Shaping a helical minibinder against shikimate kinase

A protein surface crowded with charges poses a chemical problem: its side chains are already well served by water, and a binder must repay the cost of displacing that water. The site here, on shikimate kinase from the Bacteroidota/Chlorobiota group, mixes lysines and acidic residues with nonpolar side chains, on helices and a loop. The binder is a helical protein of 69 residues. All structures and outcomes here are model predictions, so experiments might show different effects on binding.

Target sequence: MKKFFIVGMPASGKSRLGKYISSMTNLSFIDLDIEIEKKLDIKVKDIFEIKGEKFFRKIETKTLKEIIENKSNFILATGGGTPCFNENMSIINNSGVSIFIDIKREILHERISRNDKRPLLSGAVSLDTKLSDLYKERIEYYKKSKYHVSKDIRDRVLSIINSYTQRENNFTKV

Starting binder: SEEEERAENAEVIKGLRELMFIALRRLDAAFEEIKRSGGYSPESLAEYERKRAQLIENFYAKAALFEPQ

Predicted starting complex, target first:
């Protein structure tokens, strides 16, 4: 059974893409941040404000491992920071197929300007500076993904997923 | 080390408990508002009690991931 993971910057559309792929395939859609929020009945923003990032990243990693251990046949949207902590990219790549959605910073800026819900992106400095700094910190982790997609994203990701379904079917015909 | 991991996991469990109590206080406050606004019923009470029990259950499930075997 196959496990797919979508990574990328905040506002790159990971959840919307995951839902679309799920509707076009037999994969279940999982949003990691929503799973955490459901289990604790507290928003991720509040967890960050009350307990801080180090605490959240431990819960995030344990939740990620729990999903990988107990579920199969899914596409999972990670948080924007998930790949950057606790060897999470290695955990992801050892269990399934990672796909980096590389959205241009200008598009991210526009999307975030309309929705100020990201805990790490609030504060006194300009949004453009925050996005540039965040990208620089995170790009090395995102690039560890098995696939990188920046154009025709829905079609490209669907093609990647279908190649694994065909590969699996041919292998089992013996 | 194993000792450092155990101390760190104990801190995580303590933090999870604190978050559970915050969630419980928020749920309790929301139900008090339901009562004040005239929404009290056997159905709304039962749903409140179910949600409250689920929050506690979710804490124990998450905490178990951090406990030694």
């Amino acid at each position: 059974m196959k496990k797919f993971f979508i990574v990328g910057m905040p506002a790159s559309g990971k959840s919307r893409l995951g839902k679309y792929i799920s509707s076009m395939t037999n994969l279940s859609f999982i949003d990691l941040d929503i799973e955490i929020e459901k289990k604790l009945d507290i928003k991720v923003k509040d967890i960050f404000e009350i307990k801080g990032e180090k605490f959240f990243r431990k819960i995030e990693t344990k939740t990620l491992k729990e999903i990988i251990e107990n579920k199969s046949n899914f596409i999972l949207a990670t948080g924007g920071g998930t790949p950057c902590f606790n060897e999470n990219m290695s955990i992801i790549n050892n269990s399934g197929v990672s796909i980096f959605i590389d959205i241009k910073r200008e598009i991210l800026h526009e999307r975030i300007s309309r929705n100020d819900k990201r805990p790490l992106l609030s504060g006194a400095v300009s949004l453009d500076t925050k996005l540039s700094d965040l990208y620089k910190e995170r790009i090395e982790y995102y690039k560890k993904s098995k696939y990188h997609v920046s154009k025709d994203i829905r079609d490209r990701v669907l093609s990647i997923i279908n190649s694994y379904t065909q590969r699996e079917n041919n292998f089992t015909k013996v | 080390s194993e000792e450092e991991e155990r101390a760190e996991n104990a801190e995580v469990i303590k933090g999870l408990r604190e978050l559970m109590f915050i969630a419980l206080r928020r749920l309790d406050a929301a139900f008090e508002e339901i009562k004040r606004s005239g929404g009290y019923s056997p159905e709304s009470l039962a749903e409140y009690e179910r949600k409250r029990a689920q929050l506690i259950e979710n804490f124990y499930a998450k905490a178990a991931l951090f406990e030694p075997q």

Each variant is compared with the baseline, the best design so far. The first baseline is the starting binder, which has no reliably predicted position on the target.

The binder swap N58D ranks lower than the baseline. It turns a neutral amide on helix 2 into a negative carboxylate of similar size. Neither design docks convincingly, so no contact explains the drop.

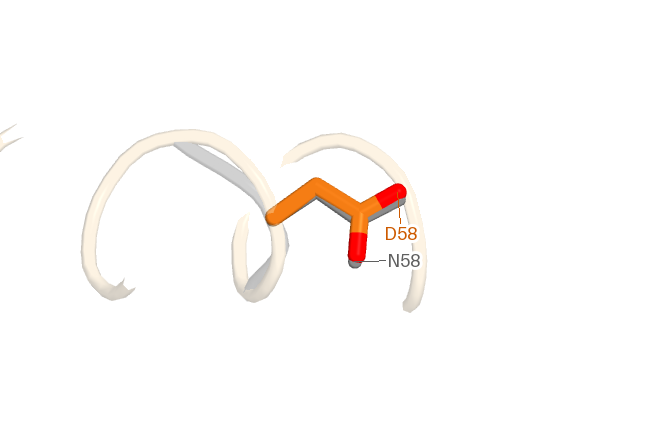
Binder swap N58D, with the old binder overlaid on the new pose, the old side chain gray and the new orange; target residues, blue in close-ups, are too distant to appear. The close-ups each come from a single predicted structure, whose polar contacts are dashed; only those that persist from model to model count as bonds in the text.

L16I/N58R is inferior by the score. It moves a side-chain branch nearer the backbone on helix 1 and adds a long, positive residue on helix 2. The placement remains uncertain, and the two effects cannot be separated.

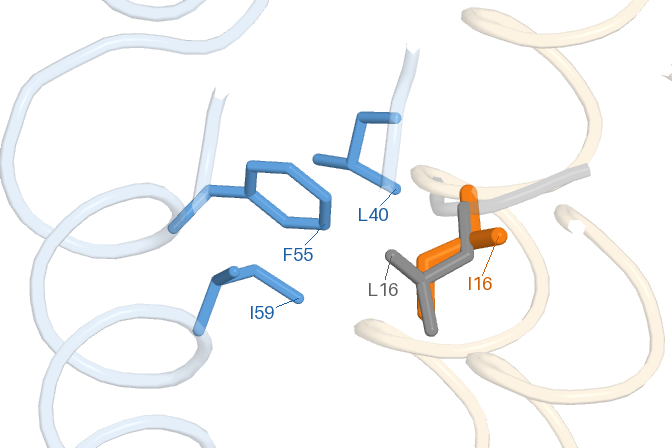
Binder swap L16I with target L40, F55 and I59.

With L19I, the binder is predicted to bind more weakly. Isoleucine is as nonpolar as leucine but generally suits helices less well. That may matter in helix 1, though there is no dependable interface to inspect.

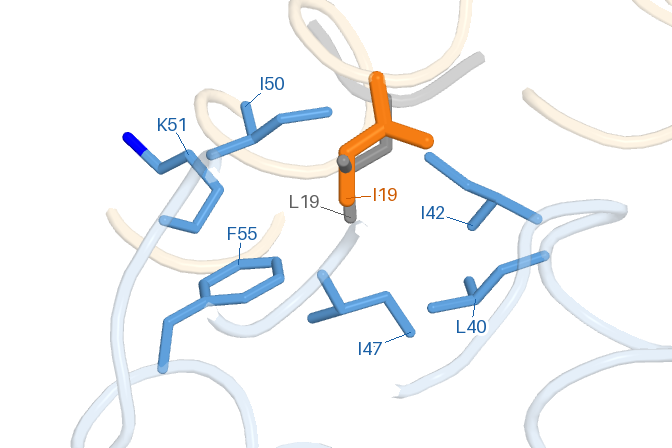
Binder swap L19I with target L40, I42, I47, I50, K51 and F55.

G15F/N58W ranks lower. Each helix gains a large aromatic side chain, yet the extra nonpolar surface yields no well-defined complex, and neither swap can be blamed individually.

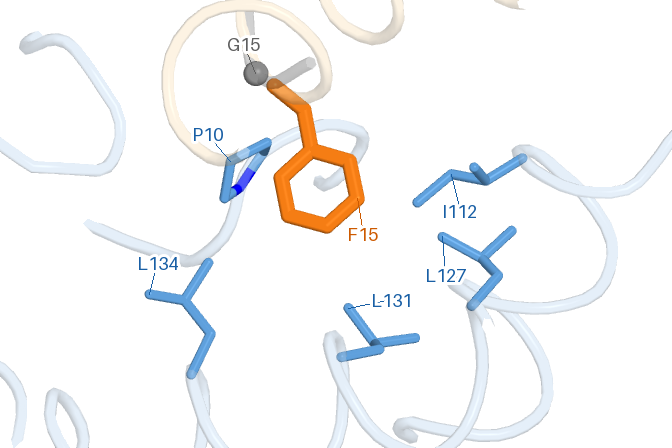
Binder swap G15F with target P10, I112, L127, L131 and L134, the old binder overlaid on the new pose.

The score finds E18T/L19D inferior too. Helix 1 loses an acid at one position and gains one next door, in place of a leucine. Both new residues are poorer helix formers, a possible cost, but the docking is too uncertain to offer an explanation.

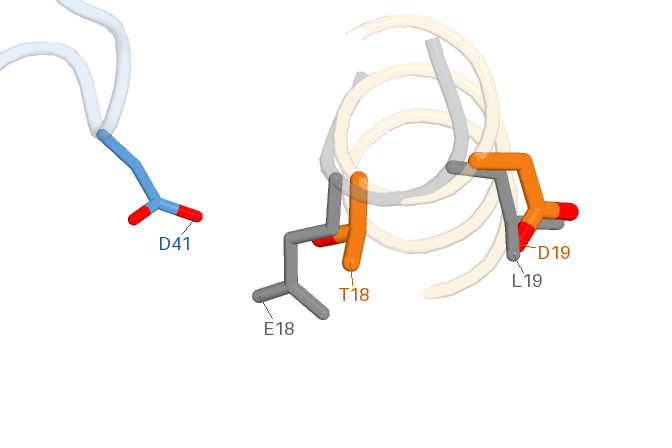
Binder swaps E18T/L19D with target D41, the old binder overlaid on the new pose.

L19Y is predicted to weaken binding. A bulky ring with a hydroxyl replaces leucine, and the binder still finds no settled position. Since isoleucine also falls short here, leucine's particular shape may matter.

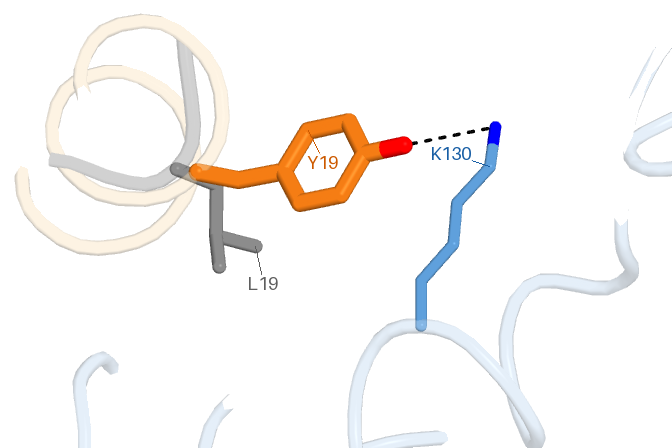
Binder swap L19Y with target K130, the old binder overlaid on the new pose.

V12T/K51R ranks higher and becomes the baseline. The binder now has a credible placement. On helix 1, T12 keeps valine's branched shape, trades a methyl for a hydroxyl, and rests against target F55. On helix 2, R51 keeps the positive charge and only grazes target D41. These modest contacts do not clearly explain the gain, and the credit belongs to the pair.

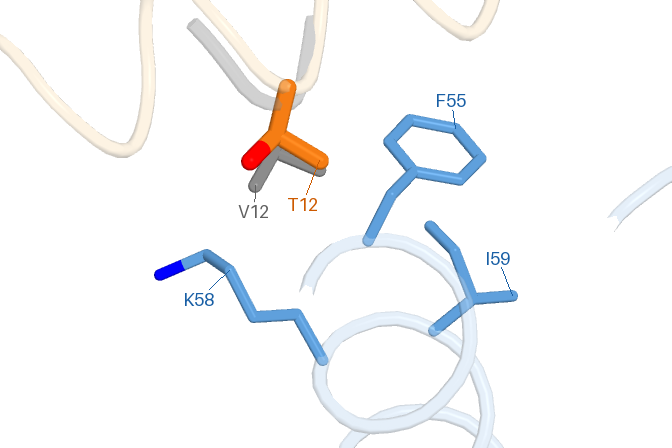
Binder swap V12T with target F55, K58 and I59.

F66W leaves the ranking about level and is not kept. On helix 2, binder F66 lies against target K58, I59 and K62, a reminder that lysine offers a nonpolar stem as well as a charge. The larger tryptophan keeps target I59 and K62 but loses K58, while binder T12 parts from target F55. The extra bulk brings no evident benefit.

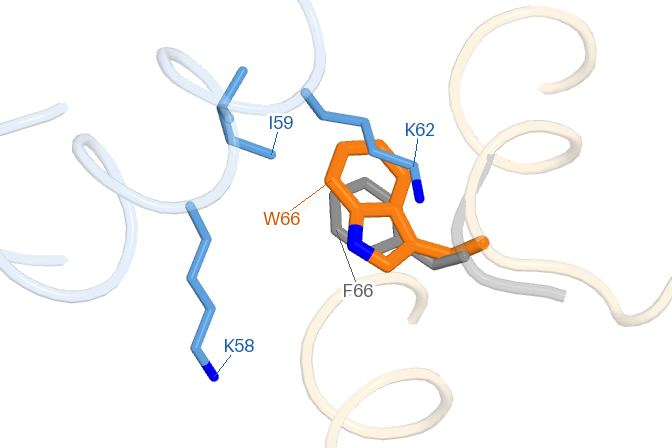
Binder swap F66W with target K58, I59 and K62.

N58E ranks far lower. In the baseline, binder N58 sits against target K39; with glutamate, the complex is no longer reliably placed. An acid beside a lysine looks attractive on paper, so the old contact does not explain the loss. Aspartate also ranks lower at this position, suggesting that the neutral amide suits it better than a negative charge.

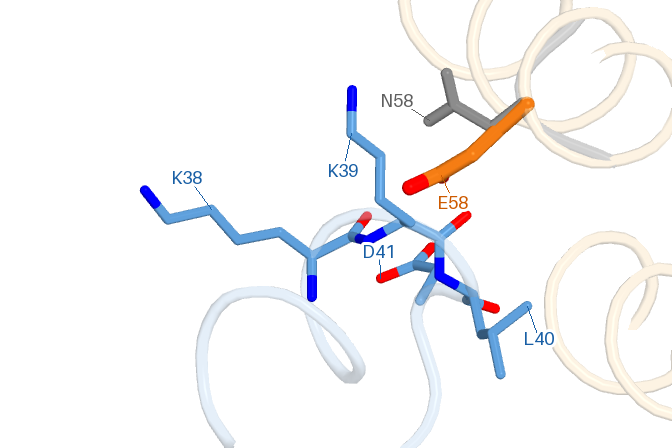
Binder swap N58E with target K38, K39, L40 and D41, the variant overlaid on the earlier design's pose.

The E18Q variant is predicted to bind more weakly. Binder E18, on helix 1, forms a salt bridge with target K51. Glutamine has nearly the same shape without the charge, and the docking becomes uncertain. The likely inference is that this charge pair helps position the helix.

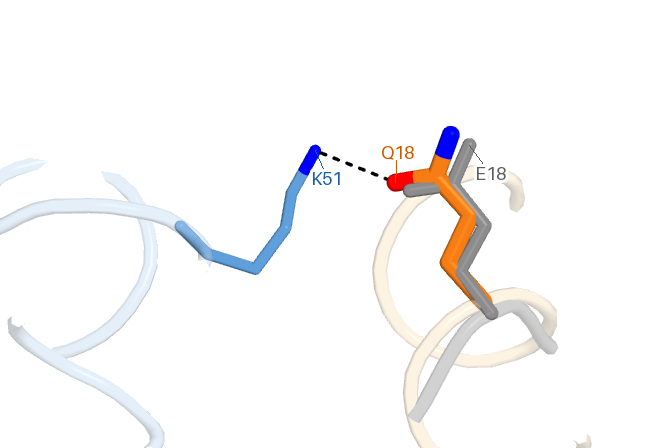
Binder swap E18Q with target K51.

F59Y is far superior by the score and is carried forward. Binder F59, on helix 2, has no consistent contact with the target. Tyrosine settles against target L40 and hydrogen-bonds to its backbone, although binder K62 loses contact with target K39. The only addition is a hydroxyl, which plausibly anchors the ring by giving an exposed backbone group a partner.

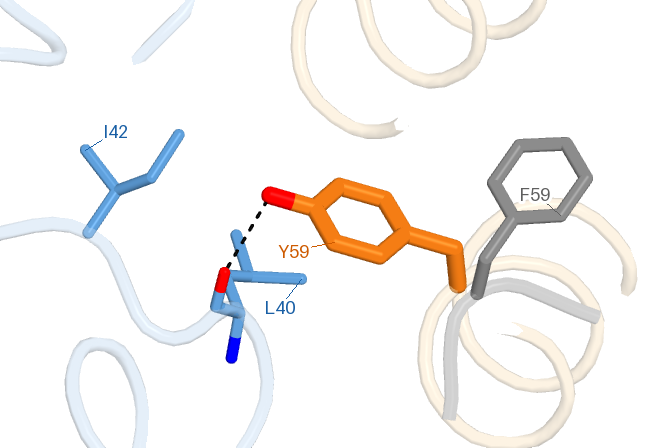
Binder swap F59Y with target L40 and I42.

L55E/F66Y ranks far lower than this new baseline. Before these helix 2 swaps, binder L55 touches target L40 and D41, and binder F66 covers target K58, I59 and K62. Afterward, no placement can be trusted. Glutamate may lose nonpolar packing and repel target D41, but the hydroxyl added at binder position 66 could also contribute.

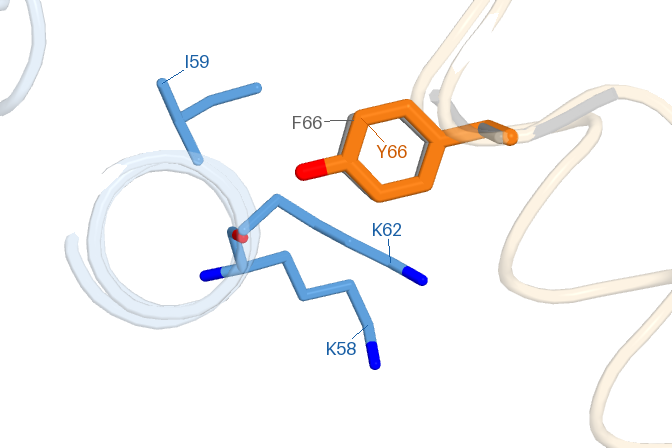
Binder swap F66Y with target K58, I59 and K62, the variant overlaid on the earlier design's pose.

With L55K, predicted binding is much weaker. The lysine stays against target D41 and forms a salt bridge with it, but gives up leucine's contact with target L40. Binder Y59 also loses both its packing and its hydrogen bond to L40. Elsewhere, binder N58 gains a hydrogen bond to the backbone of target K38, and binder K62 meets target K39 and L40. These gains apparently cannot replace the leucine and tyrosine around L40, so a new salt bridge can accompany a poorer interface.

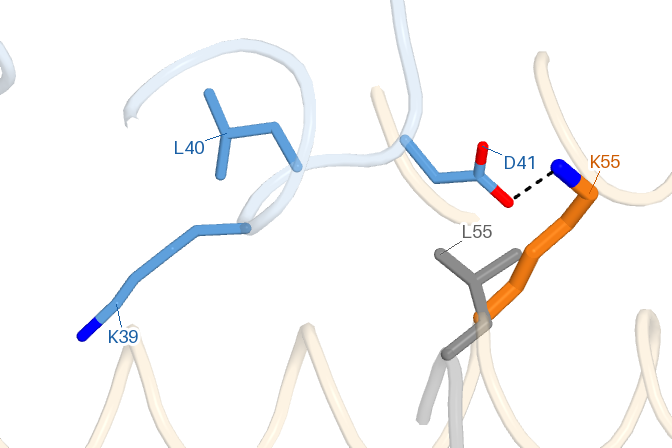
Binder swap L55K with target K39, L40 and D41.

L65Q is roughly tied with the baseline, so leucine stays. Near the end of helix 2, binder L65 leans on target K62. Glutamine keeps that contact and adds a backbone hydrogen bond with it, plus a hydrogen bond to target E66, while binder K62 reaches target I59. The new bonds may merely replace those the same groups would make with water.

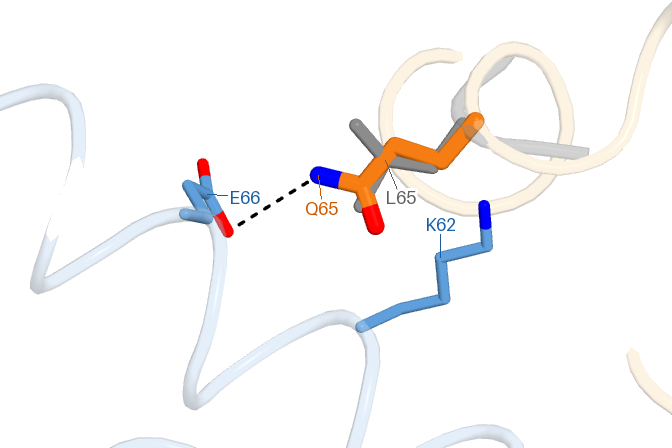
Binder swap L65Q with target K62 and E66.

The K62M variant is predicted to bind more tightly, and the swap is kept. Binder K62, on helix 2, makes a hydrogen bond to target T63 and a salt bridge with target E66. Methionine gives up both and lies against target L40 and I59. Its flexible, uncharged chain probably covers this nonpolar patch without the cost of stripping water from a charge.

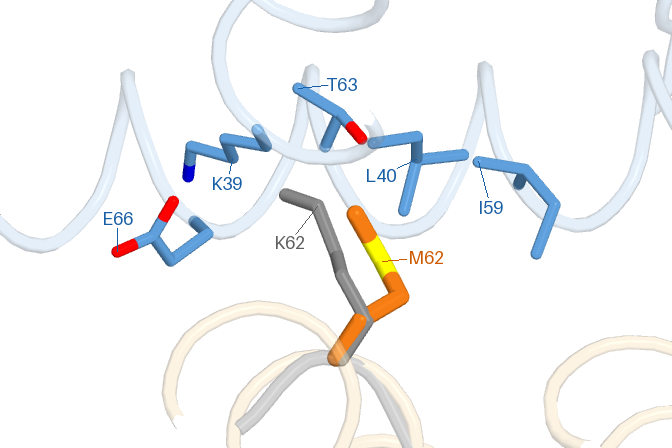
Binder swap K62M with target K39, L40, I59, T63 and E66.

The best design overall is V12T/K51R/F59Y/K62M, which ranks far higher than the start and has a confidently predicted interface.

Final binder: SEEEERAENAETIKGLRELMFIALRRLDAAFEEIKRSGGYSPESLAEYERRRAQLIENYYAMAALFEPQ

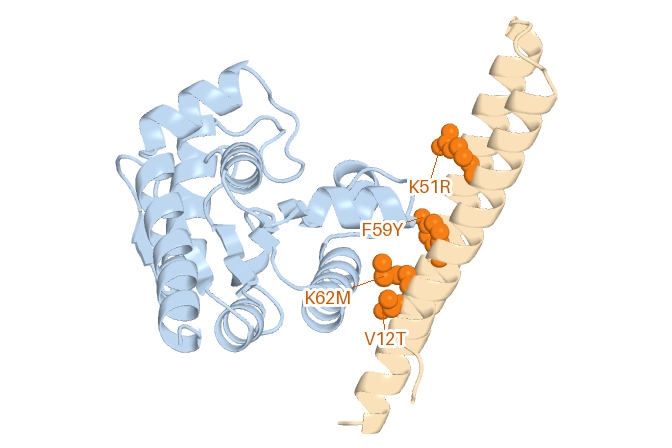
The whole final complex, with the target pale blue, the binder pale orange and the side chains that differ from the start as orange spheres.

The predictions favor a binder that covers the target's nonpolar patch with both helices. On helix 1, binder L16 meets target L40, F55 and I59, and binder L19 sits among target I42, I47, I50, K51 and F55. Binder T12, I22 and A23 extend this cover to target F55, I50 and I42, respectively. Complementary charges line the edge: binder E8 pairs with target K58, binder E18 with target K51, and binder R26 with target D46.

On helix 2, the predictions favor tyrosine at 59 to bond with the backbone of target L40, leucine at 55 beside target D41, and methionine at 62 over target L40 and I59. Neutral binder N58 hydrogen-bonds to the backbone of target K39, while binder L65 and F66 rest around target K62 and tolerate glutamine and tryptophan, respectively. Binder T12 and R51 are supported only as a pair.

The changes the predictions disfavor are a charge at binder position 55, an acid at 58, loss of the acid at 18, and the tested replacements for leucine at 19. In these models, extra polar contacts are no substitute for nonpolar cover and a well-placed backbone hydrogen bond at target L40.